Engineer: How does the starting antibody Fv sit on its target, Elongin-B?

Target sequence: TDVFLMIRRHKTTIFTDAKESSTVFELKRIVEGILKRPPDEQRLYKDDQLLDDSKTLGECGFTSQTARPQAPATVGLAFRADDVFETLRIESFSSPPELPDVMKPQDSGSGTNEQAVQ

Starting design: VH: QVQLQQSGPRLVRPSQTLSLTCAISGDSVSNDEYAWSWIRQSPSRGLEWLGRTYYDDKWHDDYAVSVKSRITVNPDTSRNQFTLQLNSVTPEDTALYYCARSFASTVPAHEPFPYWGQGTLVTVSS VL: QSALTQPASVSGSPGQSITISCTGTSSDVLKYKSVSWYQQHPDKAPKVLLYETSERRSGVSSRFSGSKSGNTASLTISGLQAEDQADYHCSSFTSNGQLVFGGGTKLTVL

A model of the two together, with the target as the first chain:
Amino acid sequence: TDVFLMIRRHKTTIFTDAKESSTVFELKRIVEGILKRPPDEQRLYKDDQLLDDSKTLGECGFTSQTARPQAPATVGLAFRADDVFETLRIESFSSPPELPDVMKPQDSGSGTNEQAVQ
Amino acid sequence: QVQLQQSGPRLVRPSQTLSLTCAISGDSVSNDEYAWSWIRQSPSRGLEWLGRTYYDDKWHDDYAVSVKSRITVNPDTSRNQFTLQLNSVTPEDTALYYCARSFASTVPAHEPFPYWGQGTLVTVSS
Amino acid sequence: QSALTQPASVSGSPGQSITISCTGTSSDVLKYKSVSWYQQHPDKAPKVLLYETSERRSGVSSRFSGSKSGNTASLTISGLQAEDQADYHCSSFTSNGQLVFGGGTKLTVL
């Protein structure tokens, strides 16, 4: 089952989909491909809860019913630099974000693995 | 790797302005991931955070209440440095002054200071 | 006086454990706020050991641990070693966002 996510840090938003059975570590690999920071420099959060690398997204509470293409769930992201992790900080949107095409409403839309950064 | 190199005079007369410079290598003063602070240390008061500057769409500054009326922290992008100006000094301003880098945030105490300059001992006396 | 109170000195013998306290003069200083701990050897700049109350900087020995209960944060050093002899400073912030440091604690290893 697919879950649709916004991975958010500061002013950056990554839109992606993943399987409910994917691990938190696998999601960090997606982040690494986009933002070029290895998993050991990343922390991922659901709300204020730090997520364990070995847990699946489903085990962390992301479901296809709550993480939908038109209403993706938020995953918080913080980086390590200078041997310390920053505090989680996500800027509010100044305007509604533009969803990737595969997450927009359409009659015959199908899930594809797509990432976008805003 | 970031390095912070301090410079400035070591003796300042009362009522004058204390001016110190912190040159940055290995990063940019305008890097919006970080904030650039001045912290001082004296035997009587210990460590005191004085203020910071950081870039987030524009330049921002935050100053400690105790020195807010006398302090300015200025970035200089062309020289990749930031400066401390503390006006109207008295002997109570005698201290070891450090510059330091932290992550940028809205609350300075929320972020640690993993990198510090070498320190500059400034004596204020006549 | 600082809004964070530390004992002026603490001593211990090699191999022992010691704890350095950091107490807010107002419950608002430490009740919901993160704490950092710095080690400072003579003539050196402070080095952060812990942040977010209990998180170690990468490379800091697991002998250093931190905790907080109510209005008091604690730094515990287990297996005390001669090189641990230094000054230790806590930091946090006040309710109006001002960064504060404790007065510092001199640790002597006997």
């Amino acid at each position: 089952t697919d879950v649709f996510l916004m991975i958010r840090r500061h002013k950056t938003t990554i839109f992606t989909d993943a399987k409910e059975s994917s691990t938190v570590f696998e999601l960090k690999r997606i982040v690494e491909g986009i933002l070029k920071r290895p998993p050991d420099e990343q922390r991922l959060y659901k709300d204020d809860q730090l997520l364990d690398d070995s847990k699946t997204l489903g085990e962390c509470g992301f479901t296809s019913q709550t993480a939908r293409p038109q209403a993706p769930a938020t995953v918080g992201l913080a980086f390590r630099a200078d041997d310390v992790f920053e505090t989680l900080r996500i800027e509010s949107f100044s305007s509604p974000p533009e969803l990737p095409d595969v997450m927009k409403p359409q009659d015959s839309g199908s899930g594809t693995n797509e990432q976008a950064v805003q | 790797q970031v390095q912070l190199q301090q410079s400035g005079p070591r003796l300042v007369r009362p009522s004058q302005t204390l001016s110190l410079t912190c040159a940055i290598s290995g990063d940019s003063v305008s890097n919006d991931e970080y904030a650039w602070s001045w912290i001082r240390q004296s035997p009587s008061r210990g460590l005191e955070w004085l203020g910071r500057t950081y870039y987030d769409d524009k330049w921002h500054d935050d100053y400690a209440v105790s020195v807010k009326s006398r302090i300015t922290v200025n970035p200089d992008t062309s020289r990749n440095q930031f400066t401390l100006q503390l006006n109207s000094v008295t002997p109570e301003d005698t201290a070891l002054y450090y510059c330091a880098r932290s992550f940028a945030s809205t609350v300075p105490a929320h972020e640690p200071f993993p990198y510090w300059g070498q320190g500059t001992l400034v004596t204020v006396s006549s | 006086q600082s809004a964070l109170t530390q004992p002026a000195s603490v001593s211990g013998s090699p191999g022992q454990s010691i704890t350095i306290s950091c107490t807010g003069t107002s419950s608002d200083v430490l009740k919901y706020k993160s704490v950092s701990w710095y080690q400072q050897h003579p003539d050196k700049a402070p080095k952060v050991l812990l942040y977010e109350t209990s998180e170690r900087r990468s490379g800091v020995s697991s002998r250093f641990s931190g905790s907080k209960s109510g209005n008091t944060a604690s730094l515990t050093i287990s297996g005390l070693q001669a090189e641990d002899q230094a000054d230790y400073h806590c930091s946090s912030f006040t309710s109006n966002g001002q960064l504060v440091f404790g007065g510092g604690t001199k640790l002597t290893v006997l």

Analyst: Every structure and outcome here is a computational prediction, and nothing is measured. Numbering runs sequentially along each chain. I mark binder residues heavy or light; unmarked ones belong to the target.

The Fv gathers around the target loop from R80 to T87. Heavy F103, heavy P112 and light Y51 rest against V84, while heavy R101 and light R57 form salt bridges with D82 and D83 respectively. Elsewhere the charges are reversed: heavy E33 pairs with R9, heavy D56 and heavy D57 with K11, and light E52 and light E55 with R43.

Engineer: If heavy Y115W were made, would binding suffer?

Analyst: Yes, predicted binding would suffer. This CDR-H3 tyrosine lies against D82, and with tryptophan no reliable pose emerges. The larger ring may fit poorly. The starting design remains the template, the best so far, on which each candidate is built.

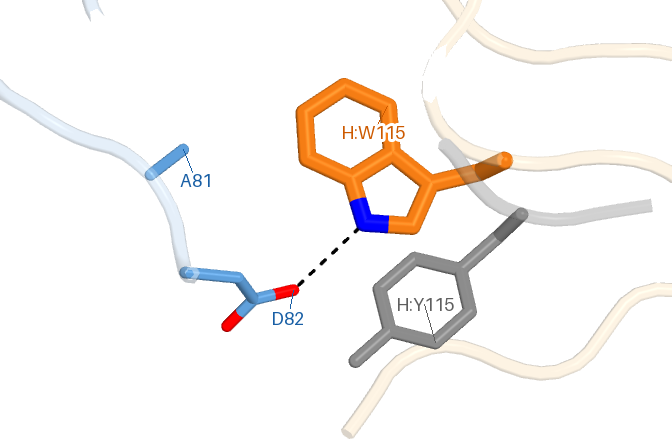
Heavy Y115W beside A81 and D82, with the old side chain gray, the new one orange and target residues blue. Here and below, any dashes link polar atoms that lie close in one sampled model; only those that persist from model to model count as bonds in the text.

Engineer: What verdict would you give light Y51M?

Analyst: Very unfavourable; predicted binding drops sharply. This framework tyrosine covers V84 and F85 and hydrogen-bonds to the F85 backbone. Methionine has neither ring nor hydroxyl, which may be why the candidate cannot be placed with confidence.

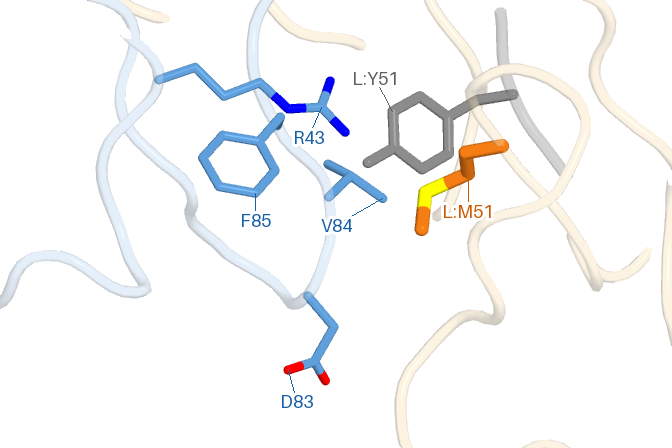
Light Y51M with R43, D83, V84 and F85.

Engineer: Is heavy A109G/light S58K an upgrade?

Analyst: Yes, a predicted upgrade, and it becomes the template. In CDR-L2, light K58 keeps the backbone-to-backbone hydrogen bond with D83 and adds packing against R80, despite their like charges. Light E52 loses its bridge to R43. Heavy 109 has no lasting contact either way, though glycine could alter CDR-H3 flexibility, so neither edit can claim the gain alone.

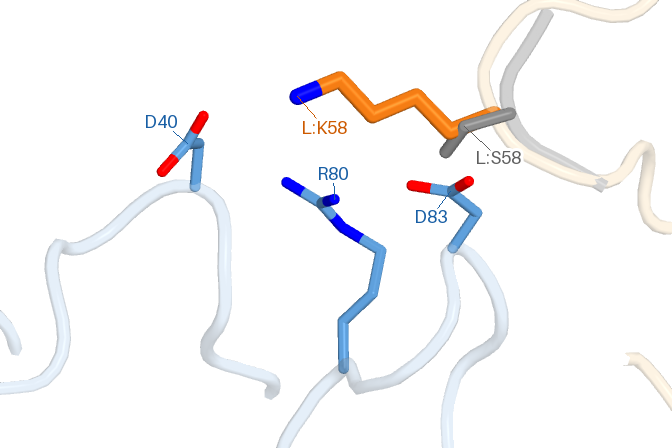
Light S58K with D40, R80 and D83.

Engineer: Would binding suffer with heavy H110N/heavy P112V/light K58S?

Analyst: Yes, it is expected to. The two CDR-H3 edits leave only glancing contact with T87 and V84, and heavy E111 loses its hydrogen bond to T87. Light S58 hydrogen-bonds to R80 instead of lying against it. Looser packing along the loop is a plausible cause.

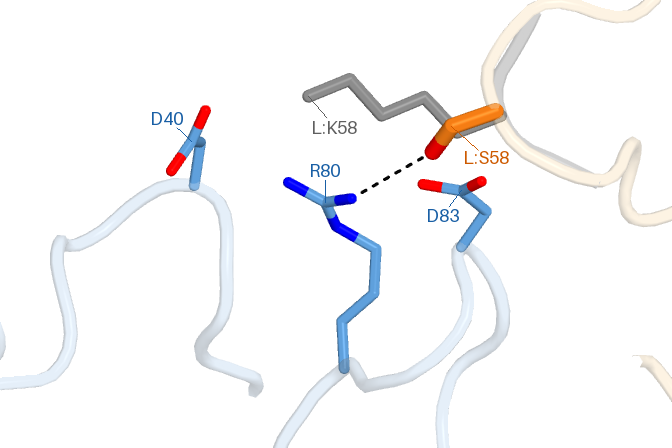
Light K58S with D40, R80 and D83.

Engineer: What is your verdict on heavy D57E/heavy F103Y/light E55Y?

Analyst: Neutral; computed binding is flat, and the template stays. Heavy E57 still pairs with K11, and heavy Y103 adds hydrogen bonds to the backbones of A81, D82 and V84. Light Y55 exchanges a salt bridge with R43 for packing, while light E52 regains its own bridge. Heavy H110 lets go of T87. Gains and losses may cancel.

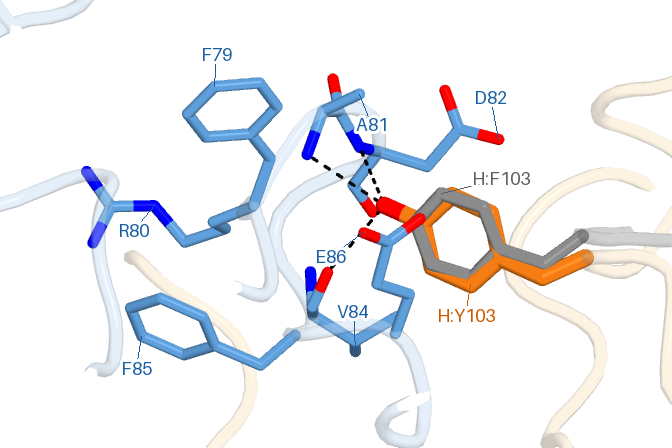
Heavy F103Y with the target stretch from F79 to E86.

Engineer: Is heavy E33D an upgrade?

Analyst: Yes, a predicted upgrade, and the new template. The shorter CDR-H1 acid keeps the R9 salt bridge, no longer sits close to the negative E86, and gains packing and a hydrogen bond with H10. Neighbouring heavy D32 now engages K11 and R89. One less methylene seems to seat this loop better against the basic patch.

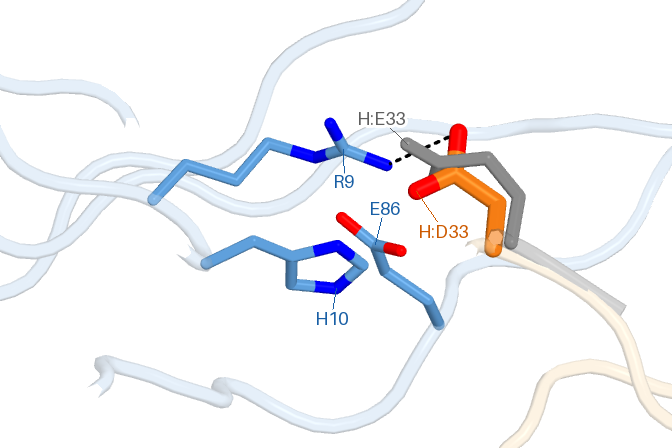
Heavy E33D with R9, H10 and E86.

Engineer: If heavy D57Y/heavy H110N/light Y51V were made, would binding suffer?

Analyst: Yes, modelled binding would fall. Heavy Y57 lies against K11 and E91 without the salt bridge, and heavy N110 only grazes T87. Light V51 hardly reaches V84 and loses F85 entirely. Any of these could contribute.

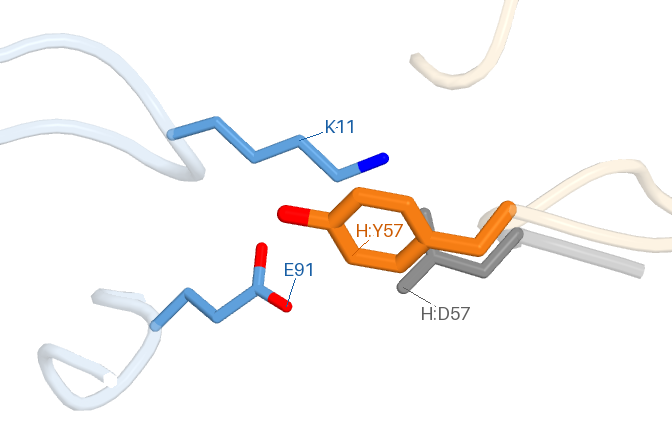
Heavy D57Y with K11 and E91.

Engineer: How would you judge heavy R101V/light E55Q/light R57Y?

Analyst: Strongly unfavourable; predicted binding goes far down. The edits remove the charged partners of D82, R43 and D83 together, and no dependable pose remains. Lost charge pairing is the likely reason, though the share of each edit is unknown.

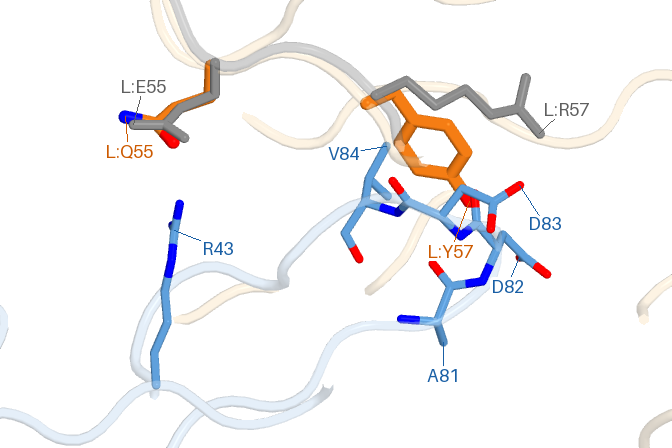
Light R57Y/light E55Q laid onto the earlier design's pose, with R43 and A81 through V84.

Engineer: Is light Y51F an upgrade?

Analyst: No, a predicted downgrade. The ring still covers V84 and F85, but the hydrogen bond to the F85 backbone disappears, and heavy F103 loses touch with F85. Since only the hydroxyl is removed, that hydrogen bond probably matters.

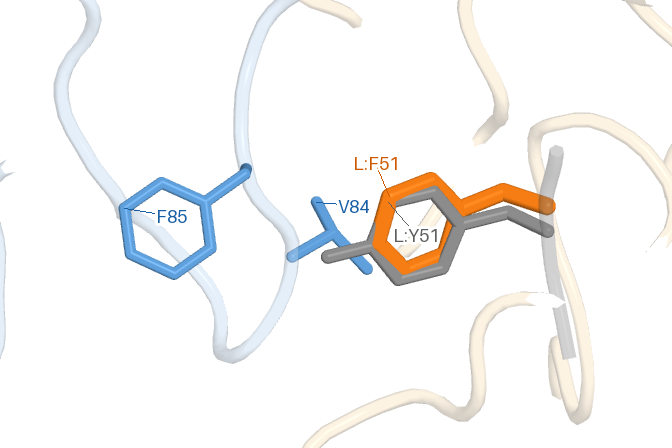
Light Y51F with V84 and F85.

Engineer: Would binding suffer with light R57N?

Analyst: Yes, severely, according to the prediction. The arginine lies along D83 and V84 and pairs with the D83 carboxylate. Asparagine, short and neutral, presumably cannot replace that reach or charge, and the pose becomes uncertain.

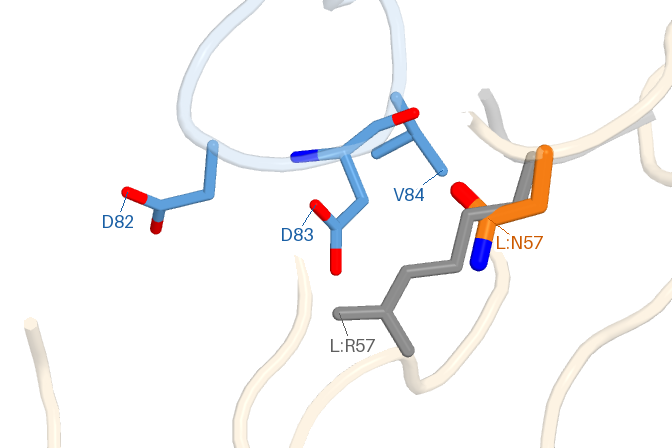
Light R57N with D82, D83 and V84.

Engineer: What verdict does heavy D33A/heavy D56Y/light K58S get?

Analyst: Very unfavourable; computed binding falls steeply. Gone are the acid facing R9 and H10, one acid facing K11, and the lysine against R80. There is no trustworthy pose to inspect, so a weakened hold on the basic patch is only an inference.

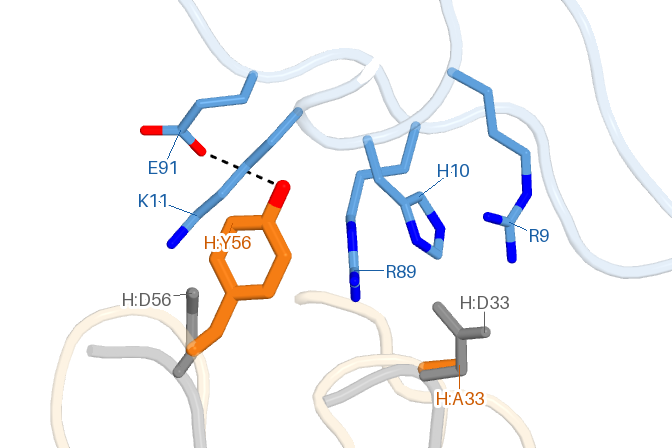
Heavy D56Y/heavy D33A with R9, H10, K11, R89 and E91.

Engineer: Is heavy P112V/heavy F113L/heavy Y115K an upgrade?

Analyst: Yes, a modelled upgrade, and all three enter the template. Heavy K115 rests against D82, which the tyrosine by now only brushes, and heavy Y34 gains contact with A81. However, heavy V112 scarcely meets V84, heavy 113 has no stable contact before or after, heavy E111 loses its T87 hydrogen bond, and light Y51 loses its F85 packing. A positive charge near D82 may help, but the contacts explain this joint gain only partly.

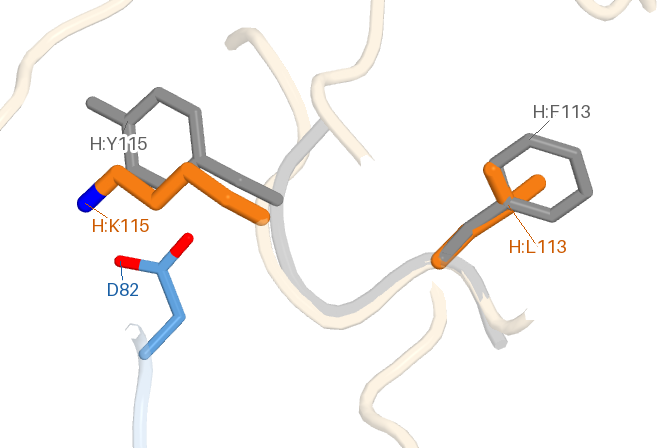
Heavy Y115K/heavy F113L with D82.

Engineer: If heavy R101S were made, would binding suffer?

Analyst: Yes, predicted binding would weaken. The CDR-H3 salt bridge with D82 gives way to a faint contact, and heavy Y34 leaves A81. Even with heavy K115 nearby, D82 appears to need the arginine.

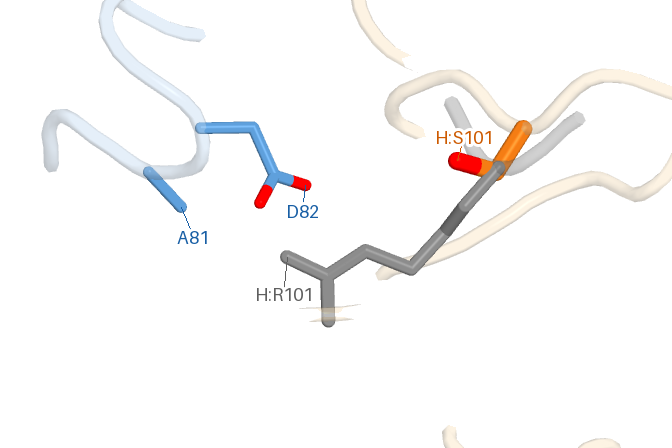
Heavy R101S with A81 and D82.

Engineer: What is the verdict on heavy A104R?

Analyst: Neutral; expected binding is flat, so the edit is not kept. Alanine just grazes R89, and arginine brings a like charge close to it, while heavy F103 trades V84 for R80. The flexible side chains may accommodate the repulsion.

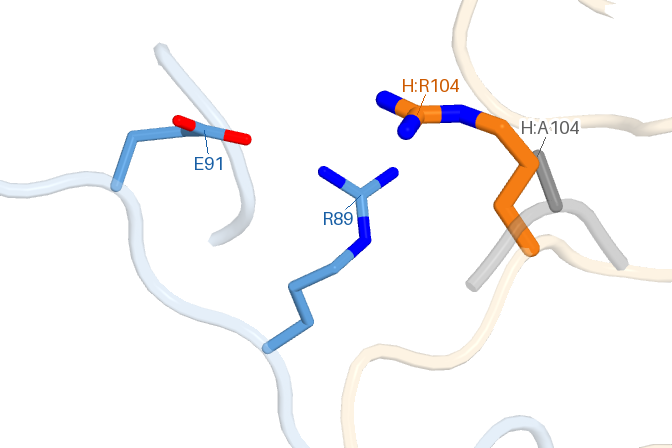
Heavy A104R with R89 and E91.

Engineer: Is heavy D33E/heavy Y34F an upgrade?

Analyst: No, more of a predicted sidegrade, and the template stands. Heavy E33 keeps the R9 bridge but loses H10, and heavy F34 meets A81 as tyrosine does. The glutamate is not close to E86 this time, which may limit the cost, or the second edit may compensate.

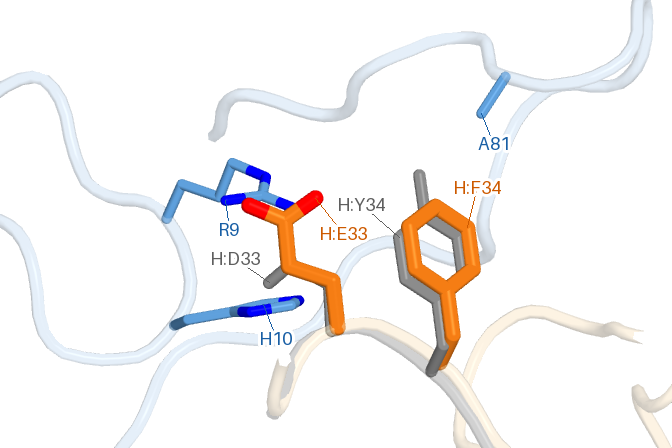
Heavy D33E/heavy Y34F with R9, H10 and A81.

Engineer: Would binding suffer with heavy D57F?

Analyst: No, it is predicted to hold steady, leaving the template unchanged. This CDR-H2 position swaps its salt bridge with K11 for packing against it. Heavy D56 still supplies an acid there, which probably makes this charge dispensable.

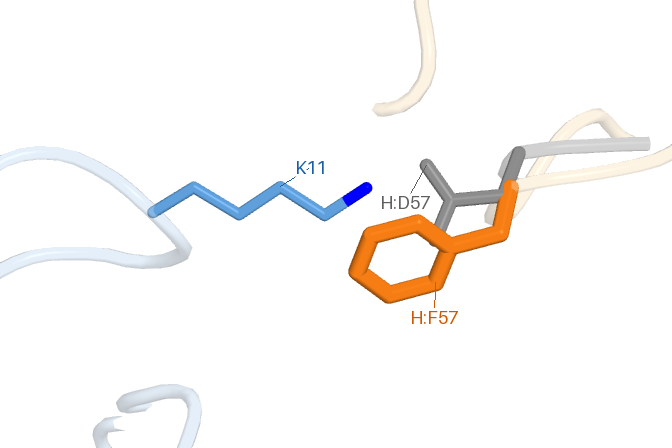
Heavy D57F with K11.

Engineer: How would you judge heavy D33E/heavy K115Y/light K58S?

Analyst: Unfavourable; computed binding goes down. Each edit restores a starting residue. Heavy E33 loses H10 and again approaches E86, heavy Y115 meets D82 without a positive charge, and light S58 keeps D83 but gives up R80. This supports the template's residues as a group without ranking them.

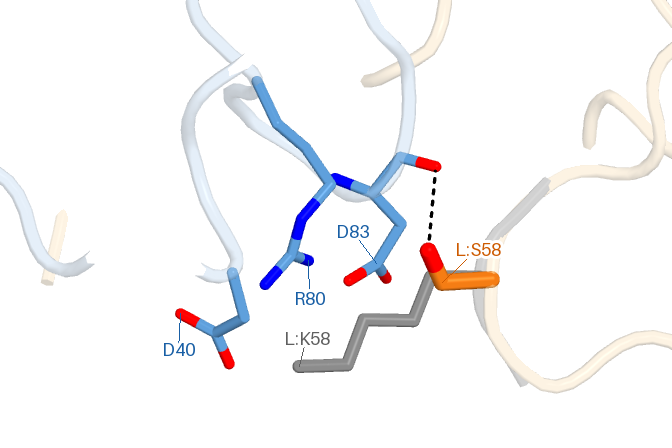
Light K58S with D40, R80 and D83.

Engineer: Which design is best overall?

Analyst: The template carrying heavy E33D/A109G/P112V/F113L/Y115K and light S58K. It is predicted to bind far better than the starting design, and its interface is modelled with confidence.

Final design: VH: QVQLQQSGPRLVRPSQTLSLTCAISGDSVSNDDYAWSWIRQSPSRGLEWLGRTYYDDKWHDDYAVSVKSRITVNPDTSRNQFTLQLNSVTPEDTALYYCARSFASTVPGHEVLPKWGQGTLVTVSS VL: QSALTQPASVSGSPGQSITISCTGTSSDVLKYKSVSWYQQHPDKAPKVLLYETSERRKGVSSRFSGSKSGNTASLTISGLQAEDQADYHCSSFTSNGQLVFGGGTKLTVL

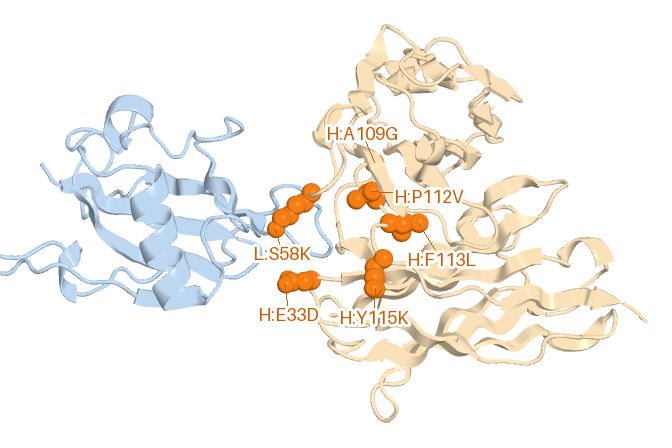
The whole final complex, with the target pale blue, the binder pale orange and side chains that differ from the start as orange spheres.

Engineer: So what does this target want from a binder?

Analyst: The predictions favour long, positive side chains facing its acidic loop: arginine at light 57 for D83 and at heavy 101 for D82, perhaps helped by lysine at heavy 115. Around V84 and F85 they favour aromatic rings, at heavy 103 and especially light 51, where tyrosine also hydrogen-bonds to the backbone. For the patch from R9 to K11 they favour acids, with a short aspartate at heavy 33 and probably an acid at heavy 56. Lysine at light 58 looks useful, though it never changes alone.

Heavy 57 and heavy 104 tolerate some variation. The predictions argue against replacing either key arginine with a short neutral residue, removing the hydroxyl or ring of light Y51, putting tryptophan at heavy 115, or stripping several salt bridges at once.